Side-chain replacements in a nanobody against a SinR family protein

Target, a SinR family protein from Campylobacter pinnipediorum (possibly a single domain): MQKLLICYDLYKQGQNYKGIDNLIQTLGDCRRILNTTWILKTKYSYDRVFDKLQNECLDSNDKCLVFELPDELNGIISNLGKDVTEWINS

Starting binder, a 122-residue nanobody: QVQLQESGGGLVQPGGSLRLSCSASGSISGIRGTGWYRQALGKQRELVANIFSDGLTAYIDSVKGRFTISRDNAKNMVYLQMNSLKPEDTAVYFCNARRRKGPNSRDIIYYWGQGTQVTVSS

Computed backbone of the complex, before any changes:
Amino acid sequence: MQKLLICYDLYKQGQNYKGIDNLIQTLGDCRRILNTTWILKTKYSYDRVFDKLQNECLDSNDKCLVFELPDELNGIISNLGKDVTEWINS
Amino acid sequence: QVQLQESGGGLVQPGGSLRLSCSASGSISGIRGTGWYRQALGKQRELVANIFSDGLTAYIDSVKGRFTISRDNAKNMVYLQMNSLKPEDTAVYFCNARRRKGPNSRDIIYYWGQGTQVTVSS
């Protein structure tokens, strides 16, 4: 299991149109933690996830990055609620 | 150039079922993904169900467990089986197909059908 941070910046705000949120949700246990930022717990490697997003949802005007996160994150500060922070480290 | 034609819409009572069909013709050998979108009166077009190029399927939450997208590659057909229909499913449903402009292009071309009306009312 890998824990990934996914951030995207879509030209013309096409999330529902381009299906990126739906694709992320097919890849594992995930939560949208900000409007265009997800944490995904998945069996896929970070490069496989990026390739799926790039090939299926993104065009040349879109930006996306995927970070591999450690299993335990000790330095989390957020105003998103403790249930989100607990999920991230669970 | 890809042409898409939807069929199977109609009037149905709440709880009923419909099966939408989408036929694809033309230069279809580059199609990477297909899906169904809907547009209710006064609303923006939204993705409902999708088949990605690797065969994974995805649905919006409001239709999960009720709608099933499928594909018959031999017939160049995409289907949306809609069960347990509700009045809020009333919309024009559009078939969609996507492809890259070229082998190494990051640009995506979207193809659309004319739409088929689904009306769920008592």

The starting site centers on the target's helical residues N22, L23, K52, Q54, N55 and E56, flanked by Y17 and S60. The binder meets it with all three CDR loops and with framework residues Y37 and W112. Numbering is sequential along each chain and follows no antibody scheme. All structures and binding effects here come from computation, not experiment. Each design is built on and compared with the reference, the best binder up to that point.

Design 1 combines R32N in CDR1, S53R in CDR2 and R106P in CDR3. The original residues hydrogen-bond to the target's N55 backbone, E56 and Q54, respectively. With these replacements in place, the binder is predicted to underperform the reference. No reliable pose emerges, possibly because polar contacts are disturbed in all three loops.

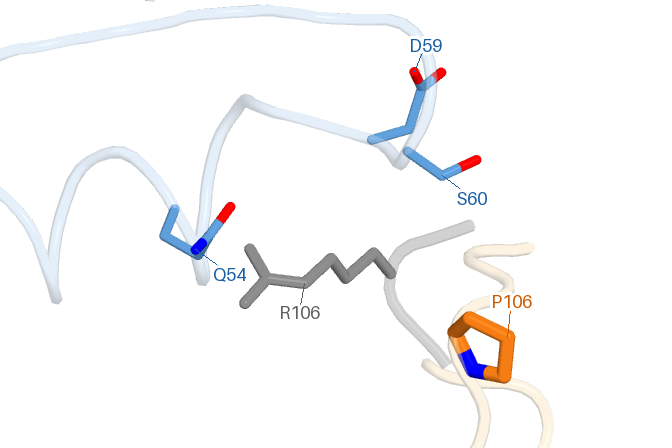
R106P overlaid on the reference pose near target Q54, D59 and S60, with the old side chain gray, the new one orange and target residues blue. Throughout, dashed lines are the polar contacts of just the one model drawn; the text counts only contacts that most of the models share.

Design 2 carries R32G, F52W, D54E and L56I. Binder F52 packs against target L23 and E56, D54 forms a salt bridge with target K52, and L56 grazes the surface. When these are introduced, the modelled complex is weaker. Its geometry is uncertain, but tryptophan may be too bulky and glutamate too long for their sites.

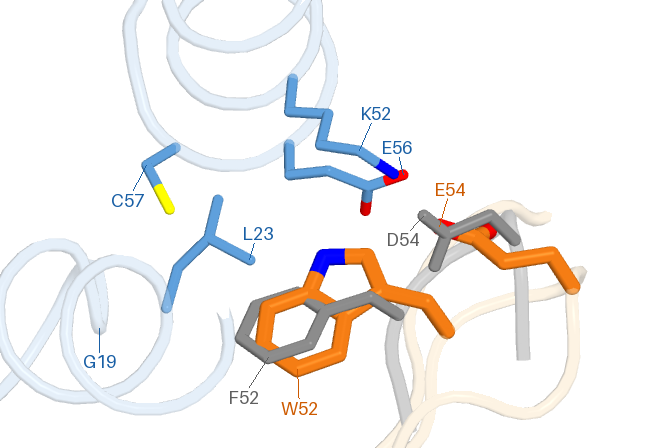
F52W and D54E overlaid on the reference pose, with target L23, K52 and E56.

Design 3 makes R32F, F52I, A58S and Y59T. The first two residues contact the target as described above, while A58 and the Y59 backbone engage target N22. The mutant looks like a step backward in the prediction. It has no dependable pose, and branched isoleucine may be a poor substitute for the flat ring of F52.

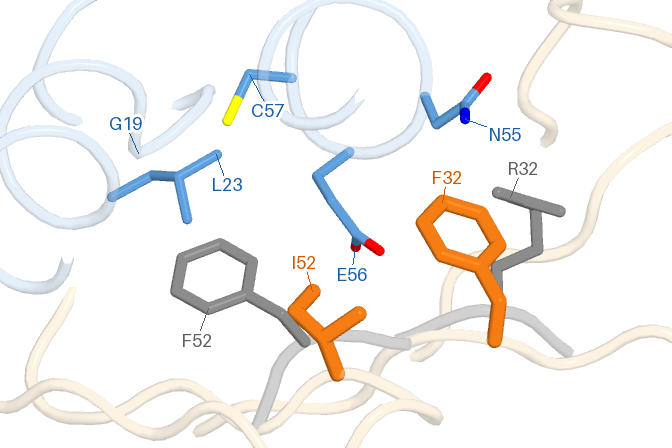
F52I and R32F overlaid on the reference pose, with target L23, N55 and E56.

Design 4 introduces F52L, L56Y, T57L and D107P. Besides F52, this affects the light contacts of L56 and T57 near target T26, and the hydrogen bond from D107 to target S60. The binder is predicted to fall short of the reference. It cannot be placed confidently. Proline lacks a polar side chain for S60, though any of the replacements could contribute.

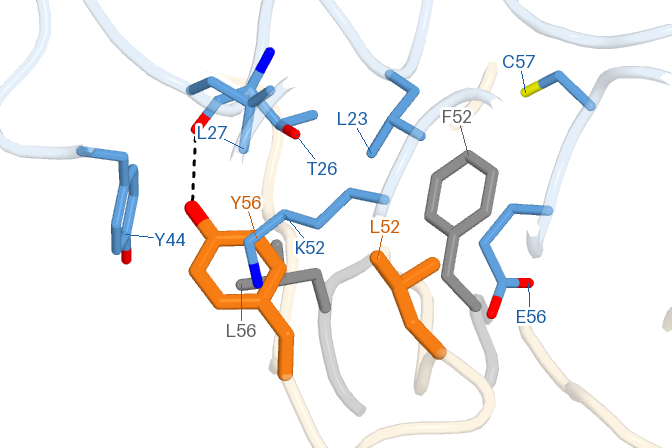
F52L and L56Y, with target residues including L23, T26, L27 and K52.

Design 5 contains R32L, Y59D, D107T and Y110F. The original residues touch target N55, N22, S60 and Y17, respectively. With the set introduced, computed binding is weaker. No convincing pose is found, and the changes are too scattered to assign a cause.

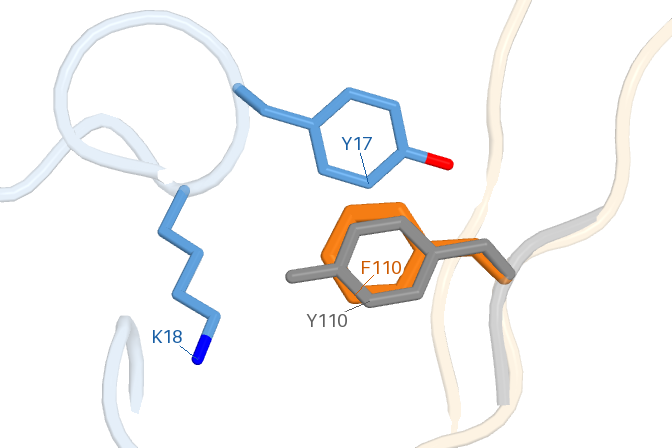
Y110F overlaid on the reference pose, with target Y17 and K18.

Design 6 combines L56A, T57L and A58G in CDR2 with G102S in CDR3. L56 and T57 only brush the target, A58 packs against target N22, and G102 has no stable contact. In the prediction, this mutant is a large improvement, and it becomes the reference with all four replacements. The new residues themselves do little at the interface: A56 and L57 lie lightly against target Y44, G58 grazes target T26, and S102 remains free.

The pose shifts, however. Framework Y37 leaves target Y17, while framework L47 now packs against target N22 and L23 and hydrogen-bonds to N22 through its backbone. Smaller residues at 56 and 58 may let the binder settle differently against this helix, although no replacement is tested alone.

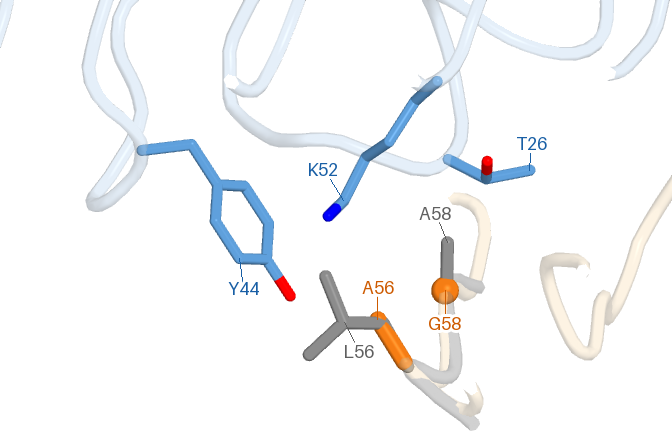
L56A and A58G, with the previous binder overlaid on the new pose, near target Y44, T26 and K52.

Design 7 makes R32Y, G33T, F52Y and Y110W. In the new reference, F52 sits among target L23, L27, K52 and E56, and the other three make only glancing contacts. With these in place, the binder is predicted to underperform by a wide margin. The pose is unresolved. A hydroxyl may be unwelcome beside the target leucines, and threonine may crowd target E56.

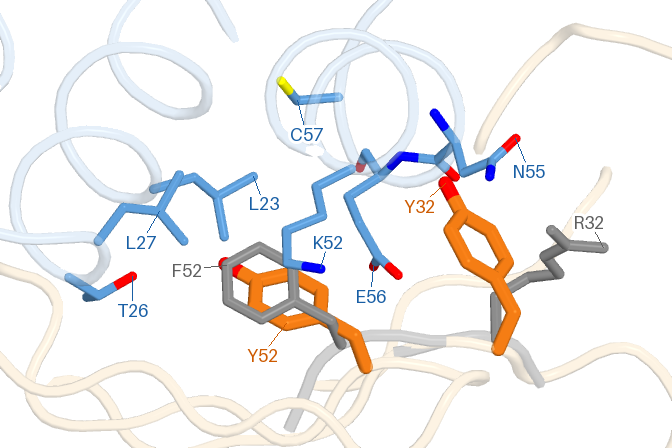
F52Y and R32Y overlaid on the reference pose, with target L23, L27, N55 and E56.

Design 8 carries R32M, G33N, S53D and Y110F. S53 hydrogen-bonds to target E56 through both backbone and side chain, whereas the others touch the target lightly. When these are introduced, the modelled complex is much weaker. No reliable pose results, plausibly because aspartate puts a negative charge next to E56.

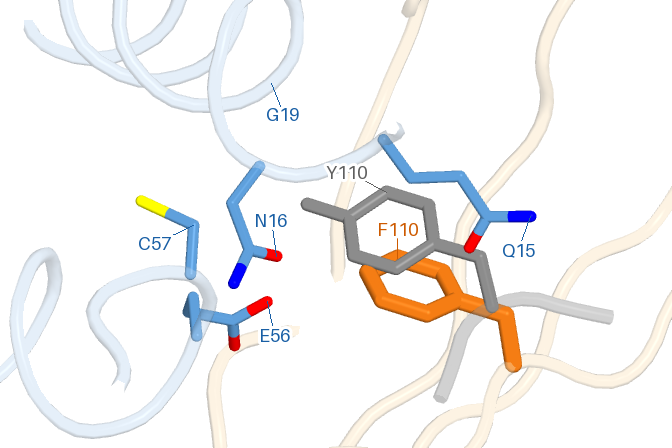
Y110F, with target residues including N16, G19, E56 and C57.

Design 9 introduces G58S, R106N and D107N. G58 grazes target T26, R106 bonds to target Q54 and S60, and D107 bonds to S60 despite lying near the like-charged target D59. The mutant looks like a large predicted setback. It lacks a confident pose, so any relief of charge repulsion seems outweighed, perhaps by lost hydrogen bonds or added bulk at 58.

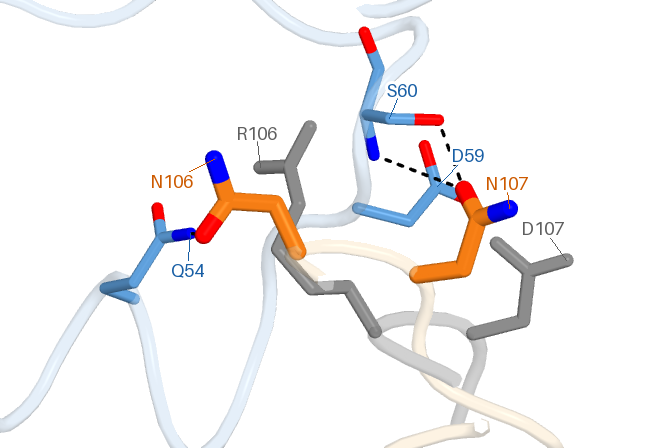
R106N and D107N, with target Q54, D59 and S60.

Design 10 contains D54E, A56W, R98K and Y110N. D54 and R98 form salt bridges with target K52 and E56, respectively, while A56 and Y110 are marginal contacts. The binder is predicted to trail the reference badly. No pose is established. Both charges are conserved, so altered side-chain reach or the bulk of tryptophan may be responsible.

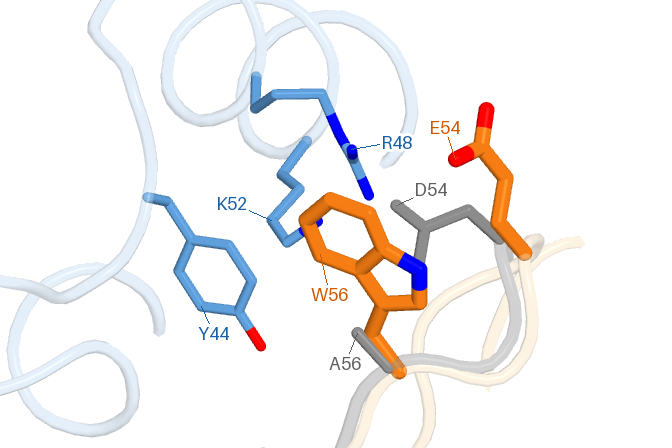
A56W and D54E overlaid on the reference pose, with target Y44, R48 and K52.

Design 11 makes L57M, Y59H and D107K. L57 brushes target Y44, Y59 shares a backbone-to-backbone hydrogen bond with target T26, and D107 bonds to target S60. With these introduced, predicted binding is weaker. M57 behaves like leucine, but H59 loses the T26 bond and L47 loses its bond to target N22. K107 gives up S60 and only grazes target D59, suggesting that an opposite charge nearby is no substitute for well-placed hydrogen bonds.

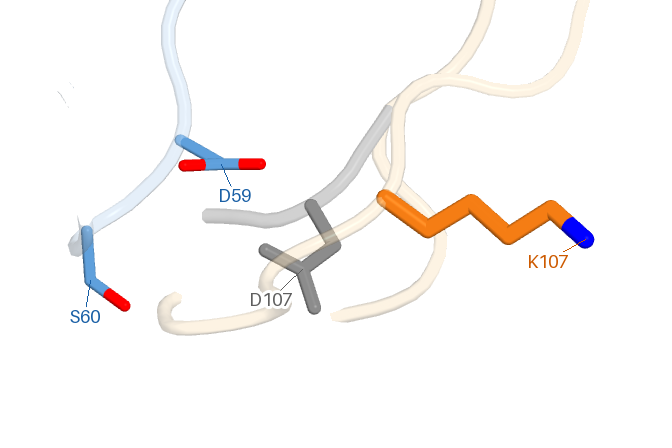
D107K, with target D59 and S60.

Design 12 combines S53R, G58A, R106P and Y110R. S53 bonds to target E56, R106 bonds to target Q54 and S60, and the other two make light contacts. The computed result is a large step backward. As in design 1, which shares S53R and R106P, no reliable pose appears. Arginine may be too large at 53 despite complementing E56 in charge.

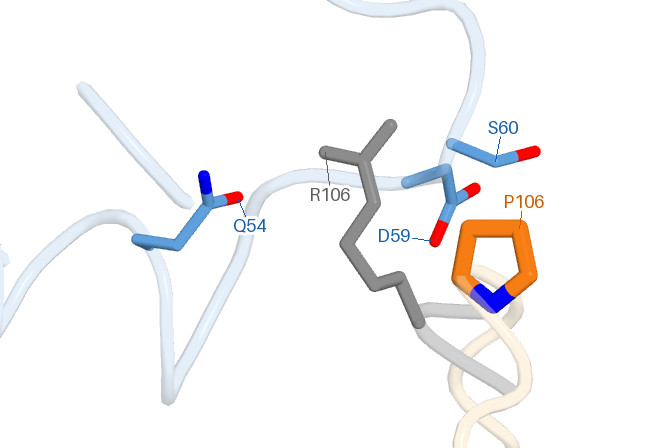
R106P overlaid on the reference pose, with target Q54, D59 and S60.

Design 13 carries S53P, D54P, G58V and I108L. S53 and D54 hold target E56 and K52, G58 lies near target T26, and I108 packs against target E56 and C57 while its backbone bonds to target D59. With these in place, the binder is predicted to do far worse than the reference. Its placement is uncertain. Proline can neither donate the backbone hydrogen bond at 53 nor form the salt bridge at 54, which probably contributes.

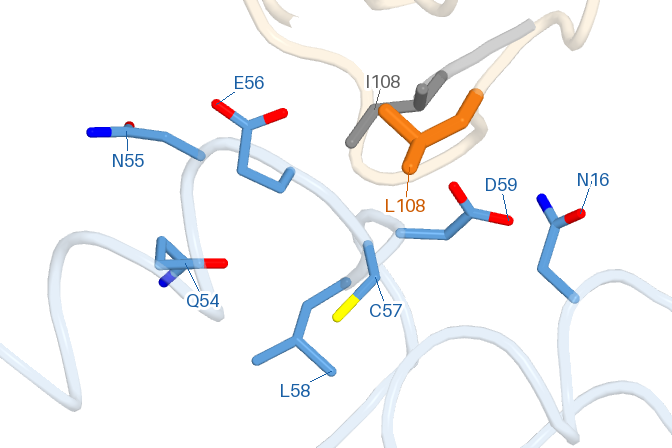
I108L overlaid on the reference pose, with target residues including E56, C57 and D59.

Design 14 introduces A56L, R99Q, N104D and I108T. A56 grazes target Y44 and K52, I108 packs against target E56 and C57, and R99 and N104 have no stable contact. The modelled complex is much weaker. L56 packs against Y44 and D54 gains a salt bridge with target R48, while T108 keeps the backbone bond to target D59 but loses the packing. The lost nonpolar contact may outweigh the gains, or the larger residue at 56 may itself be costly.

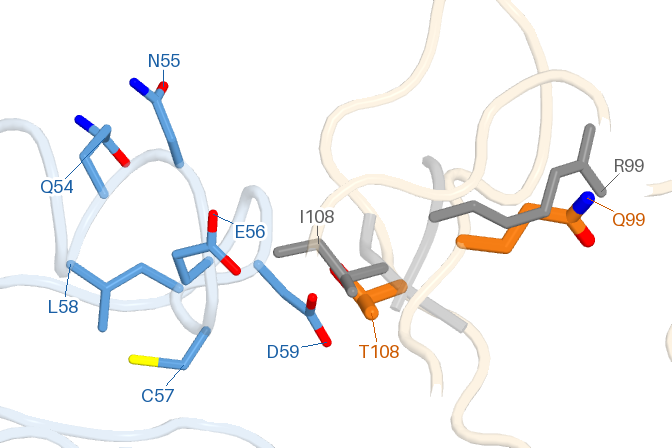
I108T and R99Q, with target residues including E56, C57 and D59.

Design 15 makes Y59F, N104D and I109V. Y59 bonds to target T26 through its backbone, and neither CDR3 residue touches the target steadily. This mutant looks like a predicted improvement and becomes the reference, carrying all three replacements forward. F59 preserves the T26 bond, so the tyrosine hydroxyl appears dispensable. D104 and V109 stay out of contact, and D107 now packs against target D59. These small changes do not clearly explain the gain.

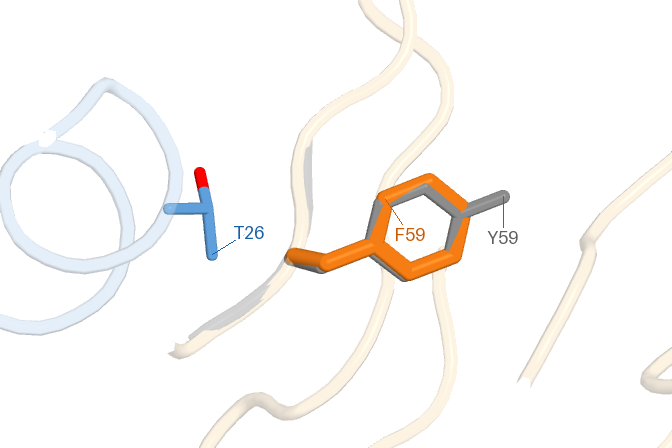
Y59F, with target T26.

Design 16 contains L57K, G58P and I108F. L57 and G58 brush target Y44 and T26, and I108 packs against target E56 and bonds to target D59. With these in place, the binder is predicted to underperform the reference greatly. The pose shifts: K57 leaves the surface, P58 packs against target N22 and T26, and F108 keeps the packing but loses the D59 bond. Y37 moves from target N22 back to Y17, the backbone bonds from L47 to N22 and from G33 to E56 disappear, and D54 approaches the like-charged E56. A new bond from R98 to the E56 backbone does not compensate. Rigid proline may undo the fit that glycine allows.

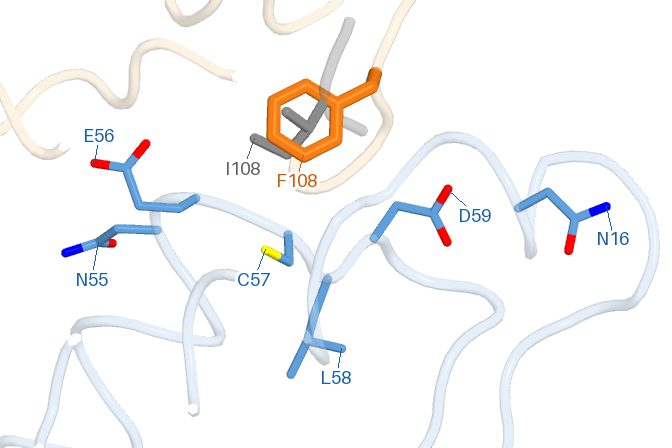
I108F, with target residues including E56, C57 and D59.

Design 17 combines G33V, S53L and D107S. The G33 backbone and S53 both bond to target E56, and D107 bonds to target S60. When these are introduced, the predicted complex is weaker. V33 and S107 lose contact, and L53 packs against target N55 but retains only its backbone bond to E56. R32 gains a salt bridge with E56 and R100 a bond to the target Q54 backbone, yet Y37 and L47 loosen their hold on target N22, and I108 no longer packs against E56. The small residues at 33 and 53 probably allow a closer approach.

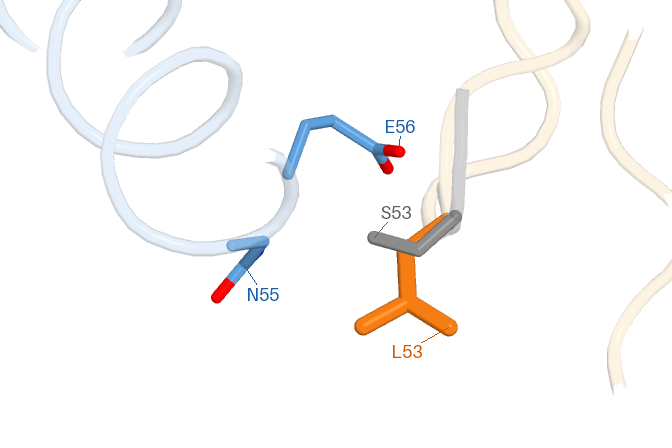
S53L, with target N55 and E56.

The best binder overall is design 15, which carries L56A, T57L, A58G, Y59F, G102S, N104D and I109V. It is predicted to bind far better than the starting nanobody, with moderate confidence in the modelled interface.

Final sequence: QVQLQESGGGLVQPGGSLRLSCSASGSISGIRGTGWYRQALGKQRELVANIFSDGALGFIDSVKGRFTISRDNAKNMVYLQMNSLKPEDTAVYFCNARRRKSPDSRDIVYYWGQGTQVTVSS

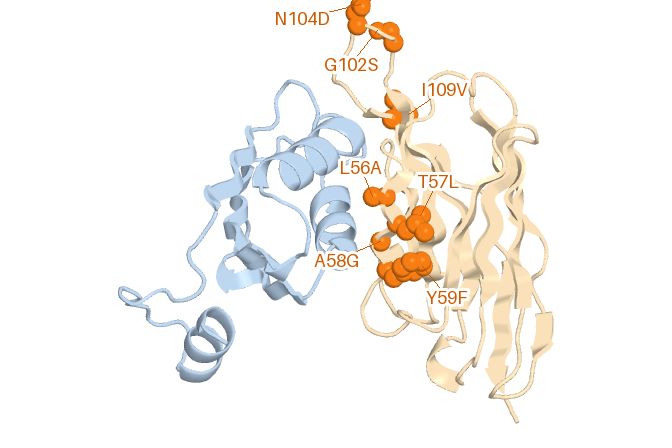
The final complex, with the target pale blue, the binder pale orange and side chains that differ from the start shown as orange spheres.

The predictions favor a binder that surrounds target E56, using glycine at 33, a small hydrogen-bond donor at 53, arginine at 98 and isoleucine at 108. Next to it, they favor phenylalanine at 52 against target L23 and L27, and aspartate at 54 paired with target K52. The target helix bearing N22 and T26 is met by framework Y37 and L47 and by the backbone of an aromatic residue at 59, with small residues at 56 and 58 apparently making room. At the other edge, D107 and the I108 backbone hold target S60 and D59.

The predictions disfavor proline in CDR2 or at 106 and 107, added bulk at 33, 53, 56 and 58, and trading the hydrogen bonds of D107 for a better charge match. Because every design changes several residues together, these preferences remain inferences about individual positions.